The target was glutathione transferase from Gossypium.

Target sequence: MDGSGVSPIQSSNQALIRQMIVNPIYGIAPDEKIIEIELQDLDKLLDVYEERLSEYKYLGGDFYSMADLHHIPYLVYFMRSSKSSIVISRPCVNAWWNDISSRPASVKVVELMKLKILFSFDEI

Starting minibinder sequence: MNIEDVADLMIFLAVAENPLLSKEKRERGISKMKSILEKNKDDDDEEYKELYDYYKEKLDKLQ

Predicted structure:
Amino acid sequence: MDGSGVSPIQSSNQALIRQMIVNPIYGIAPDEKIIEIELQDLDKLLDVYEERLSEYKYLGGDFYSMADLHHIPYLVYFMRSSKSSIVISRPCVNAWWNDISSRPASVKVVELMKLKILFSFDEI
Amino acid sequence: MNIEDVADLMIFLAVAENPLLSKEKRERGISKMKSILEKNKDDDDEEYKELYDYYKEKLDKLQ
Repeated sequence: MDGSGVSPIQSSNQALIRQMIVNPIYGIAPDEKIIEIELQDLDKLLDVYEERLSEYKYLGGDFYSMADLHHIPYLVYFMRSSKSSIVISRPCVNAWWNDISSRPASVKVVELMKLKILFSFDEI
Repeated sequence: MNIEDVADLMIFLAVAENPLLSKEKRERGISKMKSILEKNKDDDDEEYKELYDYYKEKLDKLQ
């Protein structure tokens, strides 16, 4: 039922990306209060995802769609962090993430995101 | 627009909005966002319409 593109998960992950990826690259310590707040919001949102994904294999229903693909940029860095347990502990969300992140389009995006971190921040 | 553009916009917005970075770094993030959104301004892809509008709104507020 929920829109999956630019929804609250994007907002929470945008803030987490700033604290966990961008700030450390520039030598700025992550703000643990901001991380805690955003993790609590993400944790609540993942309960909604777990319920949805317990009924449908993908966010758009029984088929893979763009709604699923649009989550790759938001979650890939988070899933590499020490905080990924809130996703892994949710069996339907975890199974969904493993499915969508292993697809060729996702793998290609992840590889480009790794290169972007190395090159884009070199310009700064 | 494609998913690679979304990944770029996500990162550049995180730079552009960051009050702890210098104005020069924030403006570089803004410039990168502007470039991506401009090349995609006439894209008809309904699957990316909401994402385009979201990042365009963010960019407009930063300028």

Every structure and outcome described here came from computation, and no affinity was measured.

As far as predicted binding went, the binder swaps Asn18Tyr + Pro19Arg were severely detrimental relative to the starting design, which served as the template. In the loop after the binder's first helix, Asn18 had packed against target Arg18 and hydrogen-bonded to target Asn23, while Pro19 only grazed that arginine. The mutant could not be placed reliably on the target. A lost hydrogen bond, a loosened loop or repulsion between arginines could each have been responsible.

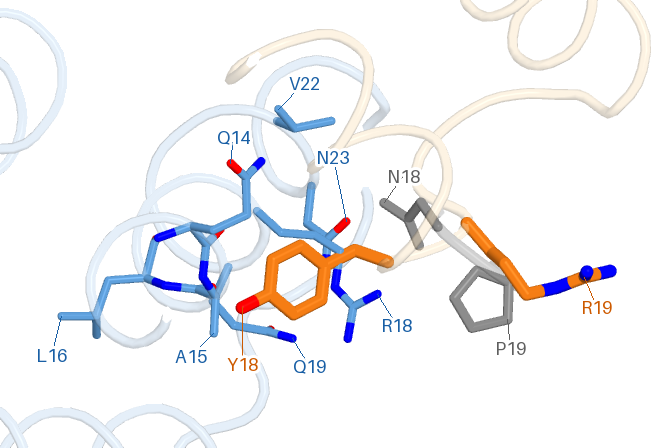
Asn18Tyr + Pro19Arg is overlaid on the template's pose near target Arg18 and Asn23, with old side chains gray, new ones orange and target residues blue. Each close-up shows one of several predicted models, with close polar atoms joined by dashes; some don't hold up in repeat predictions, and the text doesn't count them.

Val15Ile + Arg28Phe, when placed in the template, seemed inconsequential for predicted binding. On the first helix, Ile15 kept valine's contact with target Phe121 and also reached target Val22. On the second, Phe28 exchanged a faint contact with target Glu123 for packing against target Ile124. The added nonpolar contact brought no net gain, and the template was retained.

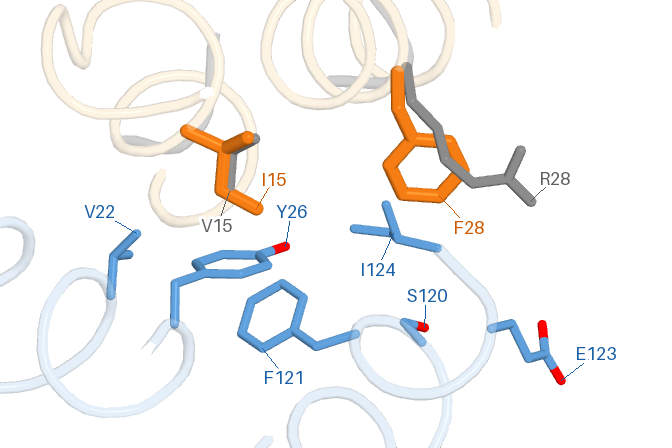
Val15Ile + Arg28Phe is shown with target Val22, Phe121, Glu123 and Ile124.

Introducing Asp8Glu + Leu51Trp gave looser predicted binding. Glu8 preserved the first helix's salt bridge to target Lys116. On the third helix, Trp51 kept leucine's contacts with target Val6 and His70 and added Gln10 and Tyr74, but binder Ala7 lost its packing on target Pro73. The bulky ring may have nudged the binder aside, although neither swap was tested alone.

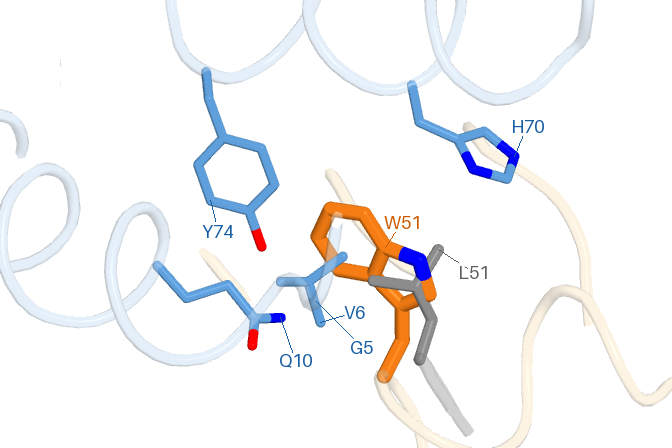
Leu51Trp is shown with target Val6, Gln10, His70 and Tyr74.

Ile11Tyr + Ala14Thr, compared with the template, was predicted to reduce affinity sharply. These first-helix positions had rested against target Phe121 and Arg18, respectively, and the mutant had no dependable bound arrangement. Both swaps added bulk and a hydroxyl group, which a close-fitting surface may have been unable to accept.

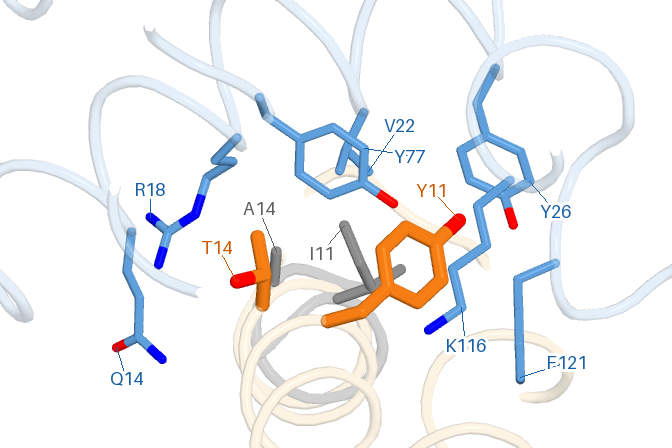
Ile11Tyr + Ala14Thr is shown with target Arg18, Val22 and Phe121.

The binder bearing Ala7Ile + Tyr48Lys + Leu51Pro greatly underperformed the template in the prediction. Ala7 had packed on target Pro73 and Met113, the loop residue Tyr48 on target Met66 and His70, and Leu51 on target Val6 and His70. No convincing complex emerged. Proline could have disrupted the third helix and lysine removed an aromatic surface, but the loss could not be assigned to any one swap.

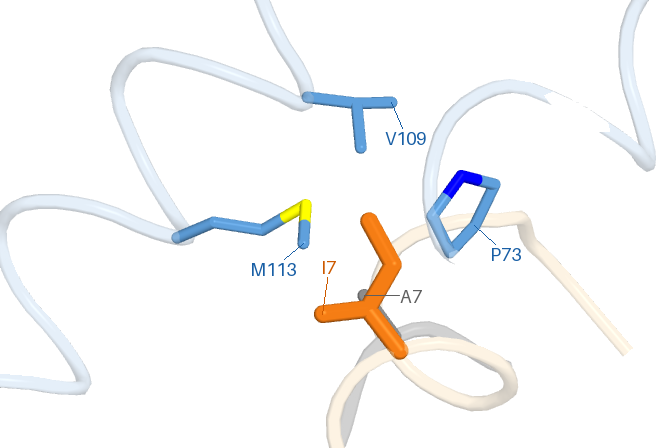
Ala7Ile is overlaid on the template's pose beside target Pro73, Val109 and Met113.

Ala7Glu came out far behind the template in predicted binding. This lone swap put a carboxylate where a methyl group had met the nonpolar side chains of target Pro73 and Met113, and the binder's placement became uncertain. The likely cost was stripping water from a charge in a hydrophobic site.

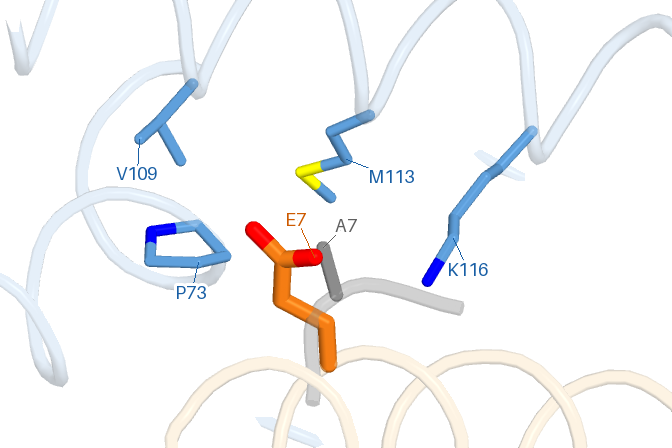
Ala7Glu is shown with target Pro73, Val109, Met113 and Lys116.

For modelled binding, Tyr55Leu was strongly detrimental. Binder Tyr55, on the third helix, had only brushed target Gln14 and Tyr74, yet the mutant lacked a reliable pose. Such light contacts did not explain so large an effect. The ring may have supported the binder's own fold, or its hydroxyl may have suited those polar neighbours.

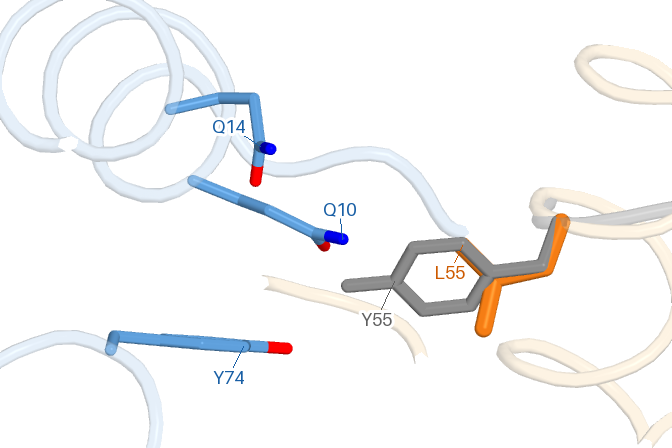
Tyr55Leu is shown with target Gln10, Gln14 and Tyr74.

Placed in the template, Val15Ser + Arg28Phe appeared unfavorable to predicted binding. Phe28 again packed on target Ile124, and binder Ile11 gained target Ile117, but Ser15 hardly reached target Val22 or Phe121. Because this mutant differed from the neutral Val15Ile + Arg28Phe only at position 15, the comparison pointed to a need for a nonpolar side chain large enough to meet that patch.

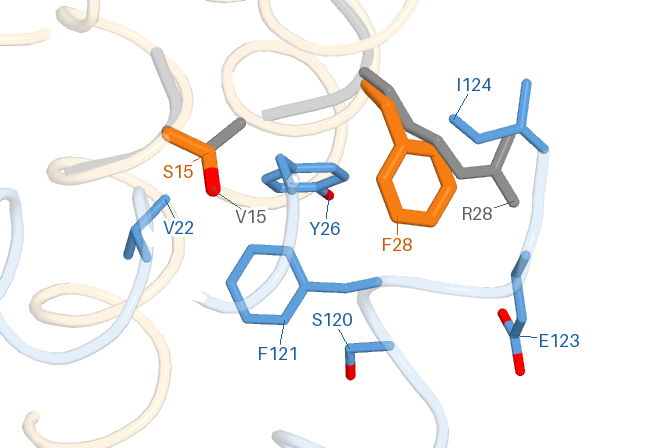
Val15Ser + Arg28Phe is shown with target Val22, Phe121 and Ile124.

With Leu21Tyr introduced, predicted binding became much looser. Leu21, in the binder's first loop, had lain against target Tyr26, and its replacement left no trustworthy model of the complex. The longer, rigid phenol side chain probably did not fit the space that leucine had filled.

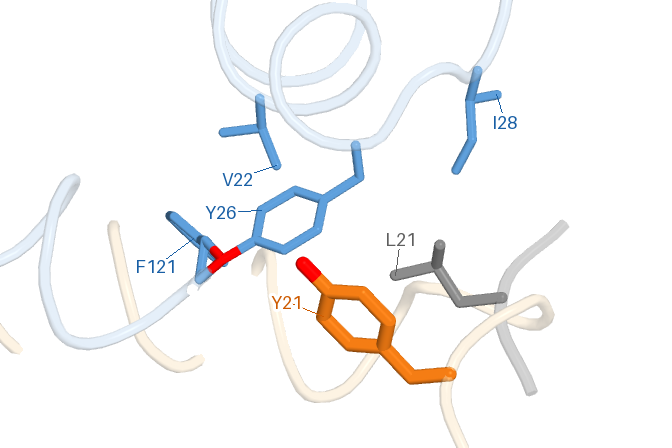
Leu21Tyr is shown with target Val22, Tyr26 and Ile28.

Leu21Met + Lys25Trp + Arg28Ser was predicted to lower affinity greatly relative to the template. Binder Leu21 and the second-helix residue Lys25 had both packed on target Tyr26, while Arg28 made glancing contact with target Glu123. The mutant found no well-defined position. Reshaping both partners of Tyr26 may have spoiled the fit, though the swaps were not separated.

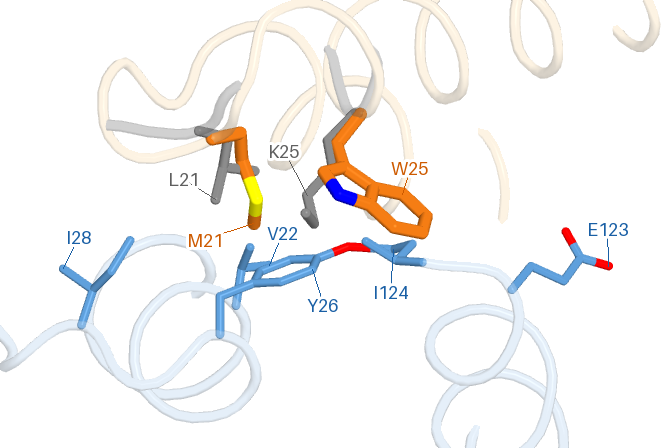
Leu21Met and Lys25Trp are overlaid on the template's pose near target Tyr26 and Ile124.

The mutant carrying Ala7Asp + Met10Glu performed far below the template in the calculation. Binder Met10 had packed among target Ile17, Pro73 and Tyr74, with a backbone hydrogen bond to Gln14, one helical turn from Ala7. No credible complex was obtained. As with Ala7Glu, burying charge against the hydrophobic surface around target Pro73 was the probable cause.

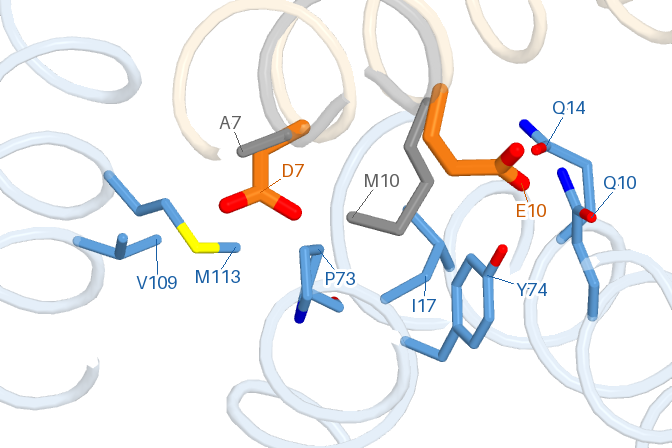
Ala7Asp + Met10Glu is overlaid on the template's pose beside target Ile17, Pro73, Tyr74 and Met113.

When modelled, Asn18Phe + Glu47Asp + Leu51Arg finished well behind the template, by a large margin. Phenylalanine could not reproduce the hydrogen bond from binder Asn18 to target Asn23, aspartate shortened a loop residue that had packed on target Met66, and arginine brought charge beside target Val6 and His70. The bound geometry was unresolved, and any of these changes might have contributed.

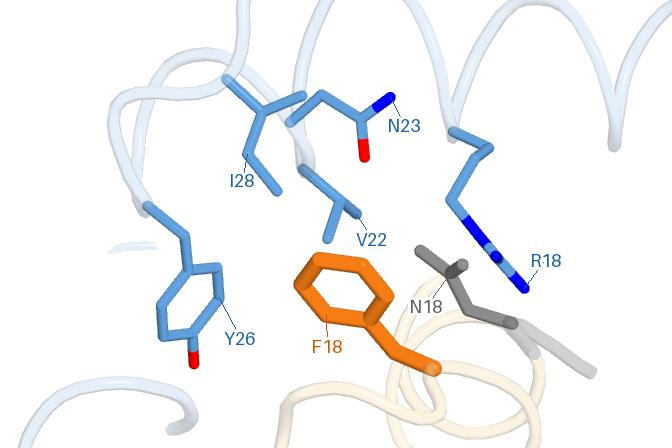
Asn18Phe is shown with target Arg18, Asn23 and Tyr26.

As far as predicted binding went, Ile11Leu + Leu13Phe was highly beneficial. On the first helix, Leu11 kept the contact with target Phe121 and added Ile21, while Phe13 packed on target Gln14 as leucine had. Binder Ala14 reached target Val22, binder Glu17 traded a backbone hydrogen bond for a salt bridge with target Arg18, and binder Arg28 hydrogen-bonded to the backbone of target Glu123. Binder Asp8 lost its packing on target Lys116. The helix seemed to have settled into a better fit, although neither swap could be credited alone. This mutant became the template.

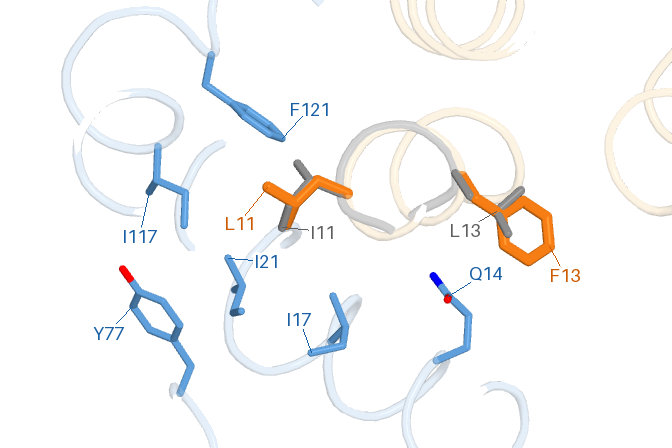
Ile11Leu + Leu13Phe is shown with target Gln14, Ile21 and Phe121.

Ala7Val, placed in the new template, seemed favorable to predicted binding. Val7 retained target Pro73 and Met113 and extended to Lys116. Binder Glu4 gained a salt bridge to that lysine and Asp8 packed on it again, while binder Ile3 and Val15 lost target Leu69 and Val22, respectively. The site that had rejected a charge apparently had room for more hydrocarbon. Val7 was carried into the template.

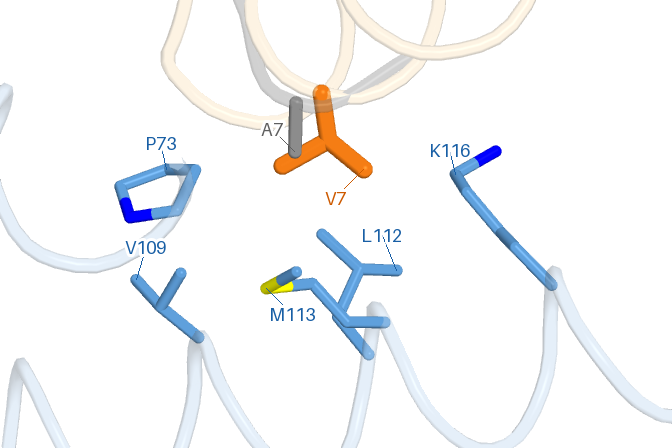
Ala7Val is shown with target Pro73, Met113 and Lys116.

Introducing Asp8His + Met10Ile + Asn18Lys led to much looser predicted binding. Histidine removed the charge that paired with target Lys116, isoleucine replaced a flexible chain fitted among target Ile17, Pro73 and Tyr74, and lysine set a positive charge near target Arg18. Each was a plausible liability, but without a dependable pose they could not be distinguished.

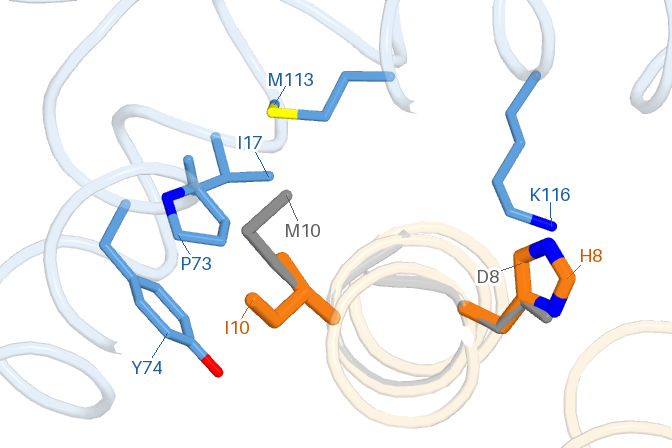
Asp8His and Met10Ile are overlaid on the template's pose near target Ile17, Pro73, Tyr74 and Lys116.

Val7Ile + Asp45Asn + Leu51Phe was predicted to enhance affinity over the template. Ile7 added target Leu112 to valine's contacts, and Phe51 added target Tyr74 while keeping Gln10 and His70. Position 45, in a loop, had no steady target contact before or after. Binder Ile3 regained target Leu69 and binder Tyr48 hydrogen-bonded to target His70, although the binder's Phe12 and Glu17 lost contacts with target Phe121 and Gln14. Fuller nonpolar packing probably accounted for the gain, which also suggested that Ile7 had not caused the earlier loss with Tyr48Lys + Leu51Pro. All three swaps entered the template.

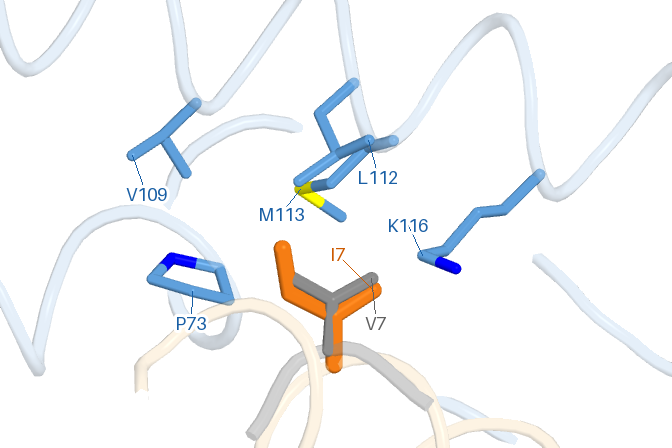
Val7Ile is shown with target Pro73, Leu112, Met113 and Lys116.

The binder bearing Phe51Val underperformed the template in predicted binding. Val51 touched target Val6 but gave up Gln10, His70 and Tyr74. Binder Ile3 also lost target Leu69 and Pro73, and binder Glu50 came close to the like-charged target Asp2. This single swap indicated that the larger ring helped seat both the third helix and the start of the first.

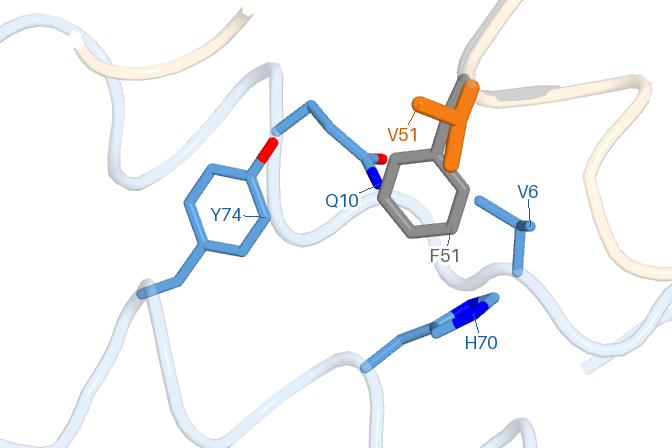
Phe51Val is shown with target Val6, Gln10, His70 and Tyr74.

Ala14Glu + Phe51His came out far behind the template in the prediction. Glu14 formed a salt bridge with target Arg18 and a hydrogen bond with target Gln14, but lost alanine's packing on target Val22. His51 retained only target His70. Binder Tyr54 gained a hydrogen bond to target Gln14, whereas binder Ile3 lost target Leu69 and His70. The new polar bonds apparently did not repay the lost packing.

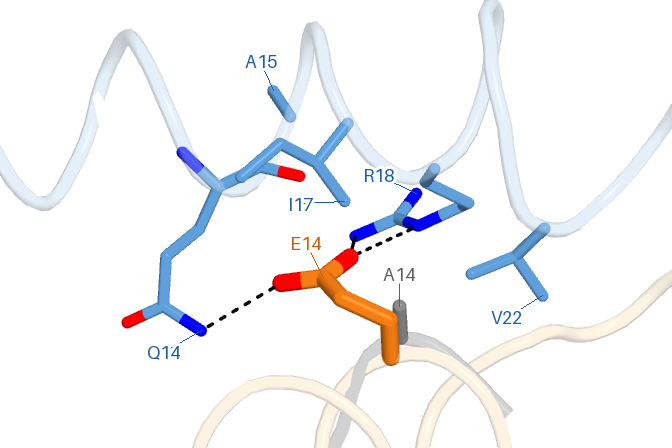
Ala14Glu is shown with target Gln14, Arg18 and Val22.

For predicted binding, Asp8Glu + Lys25Tyr was severely detrimental. Glu8 kept the salt bridge to target Lys116, and Tyr25 packed on target Tyr26 and Ile124 as lysine had. Binder Leu11 and Phe51 even gained contacts, while binder Ile3 lost target Leu69. These changes did not explain the size of the drop. Asp8Glu had appeared in an earlier weaker mutant too, but was never isolated.

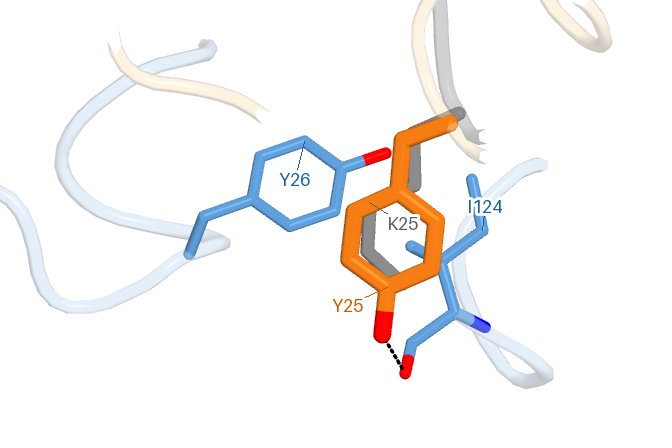
Lys25Tyr is shown with target Tyr26 and Ile124.

The best design was therefore the last template, which differed from the start by Ala7Ile + Ile11Leu + Leu13Phe + Asp45Asn + Leu51Phe. It had a confidently modelled interface and far better predicted binding than the starting design.

Final sequence: MNIEDVIDLMLFFAVAENPLLSKEKRERGISKMKSILEKNKDDDNEEYKEFYDYYKEKLDKLQ

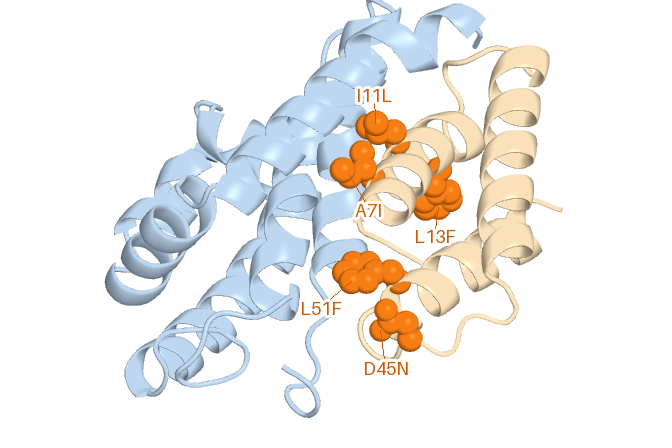
The final complex is shown with the target pale blue, the binder pale orange and side chains that differ from the start as orange spheres.

The predictions favored a binder whose first helix presented a closely fitted nonpolar face. Ile3, Ile7 and Met10 surrounded target Pro73, Leu11 and Val15 met target Phe121, Phe13 lay against target Gln14, and a small Ala14 fitted beside target Arg18 and Val22. Charge suited the margins, where binder Glu4 and Asp8 paired with target Lys116 and binder Glu17 with target Arg18. Beyond that helix, the predictions favored retaining binder Asn18 for target Asn23, Leu21 and Lys25 for target Tyr26, and the aromatic Tyr48 and Phe51 around target His70. Binder Tyr55, which hydrogen-bonded to target Gln14 and Tyr74 in the final model, was also best kept.

The clearest changes to avoid were an acidic residue at binder position 7, serine at 15, tyrosine at 21, valine at 51 and leucine at 55. Charge at 10, larger polar residues at 11 or 14, and replacements of Asp8, Asn18 or Lys25 were disfavored only in combination with other swaps. Overall, the predictions favored modest adjustments of hydrophobic shape, and extra contacts alone did not ensure a better design.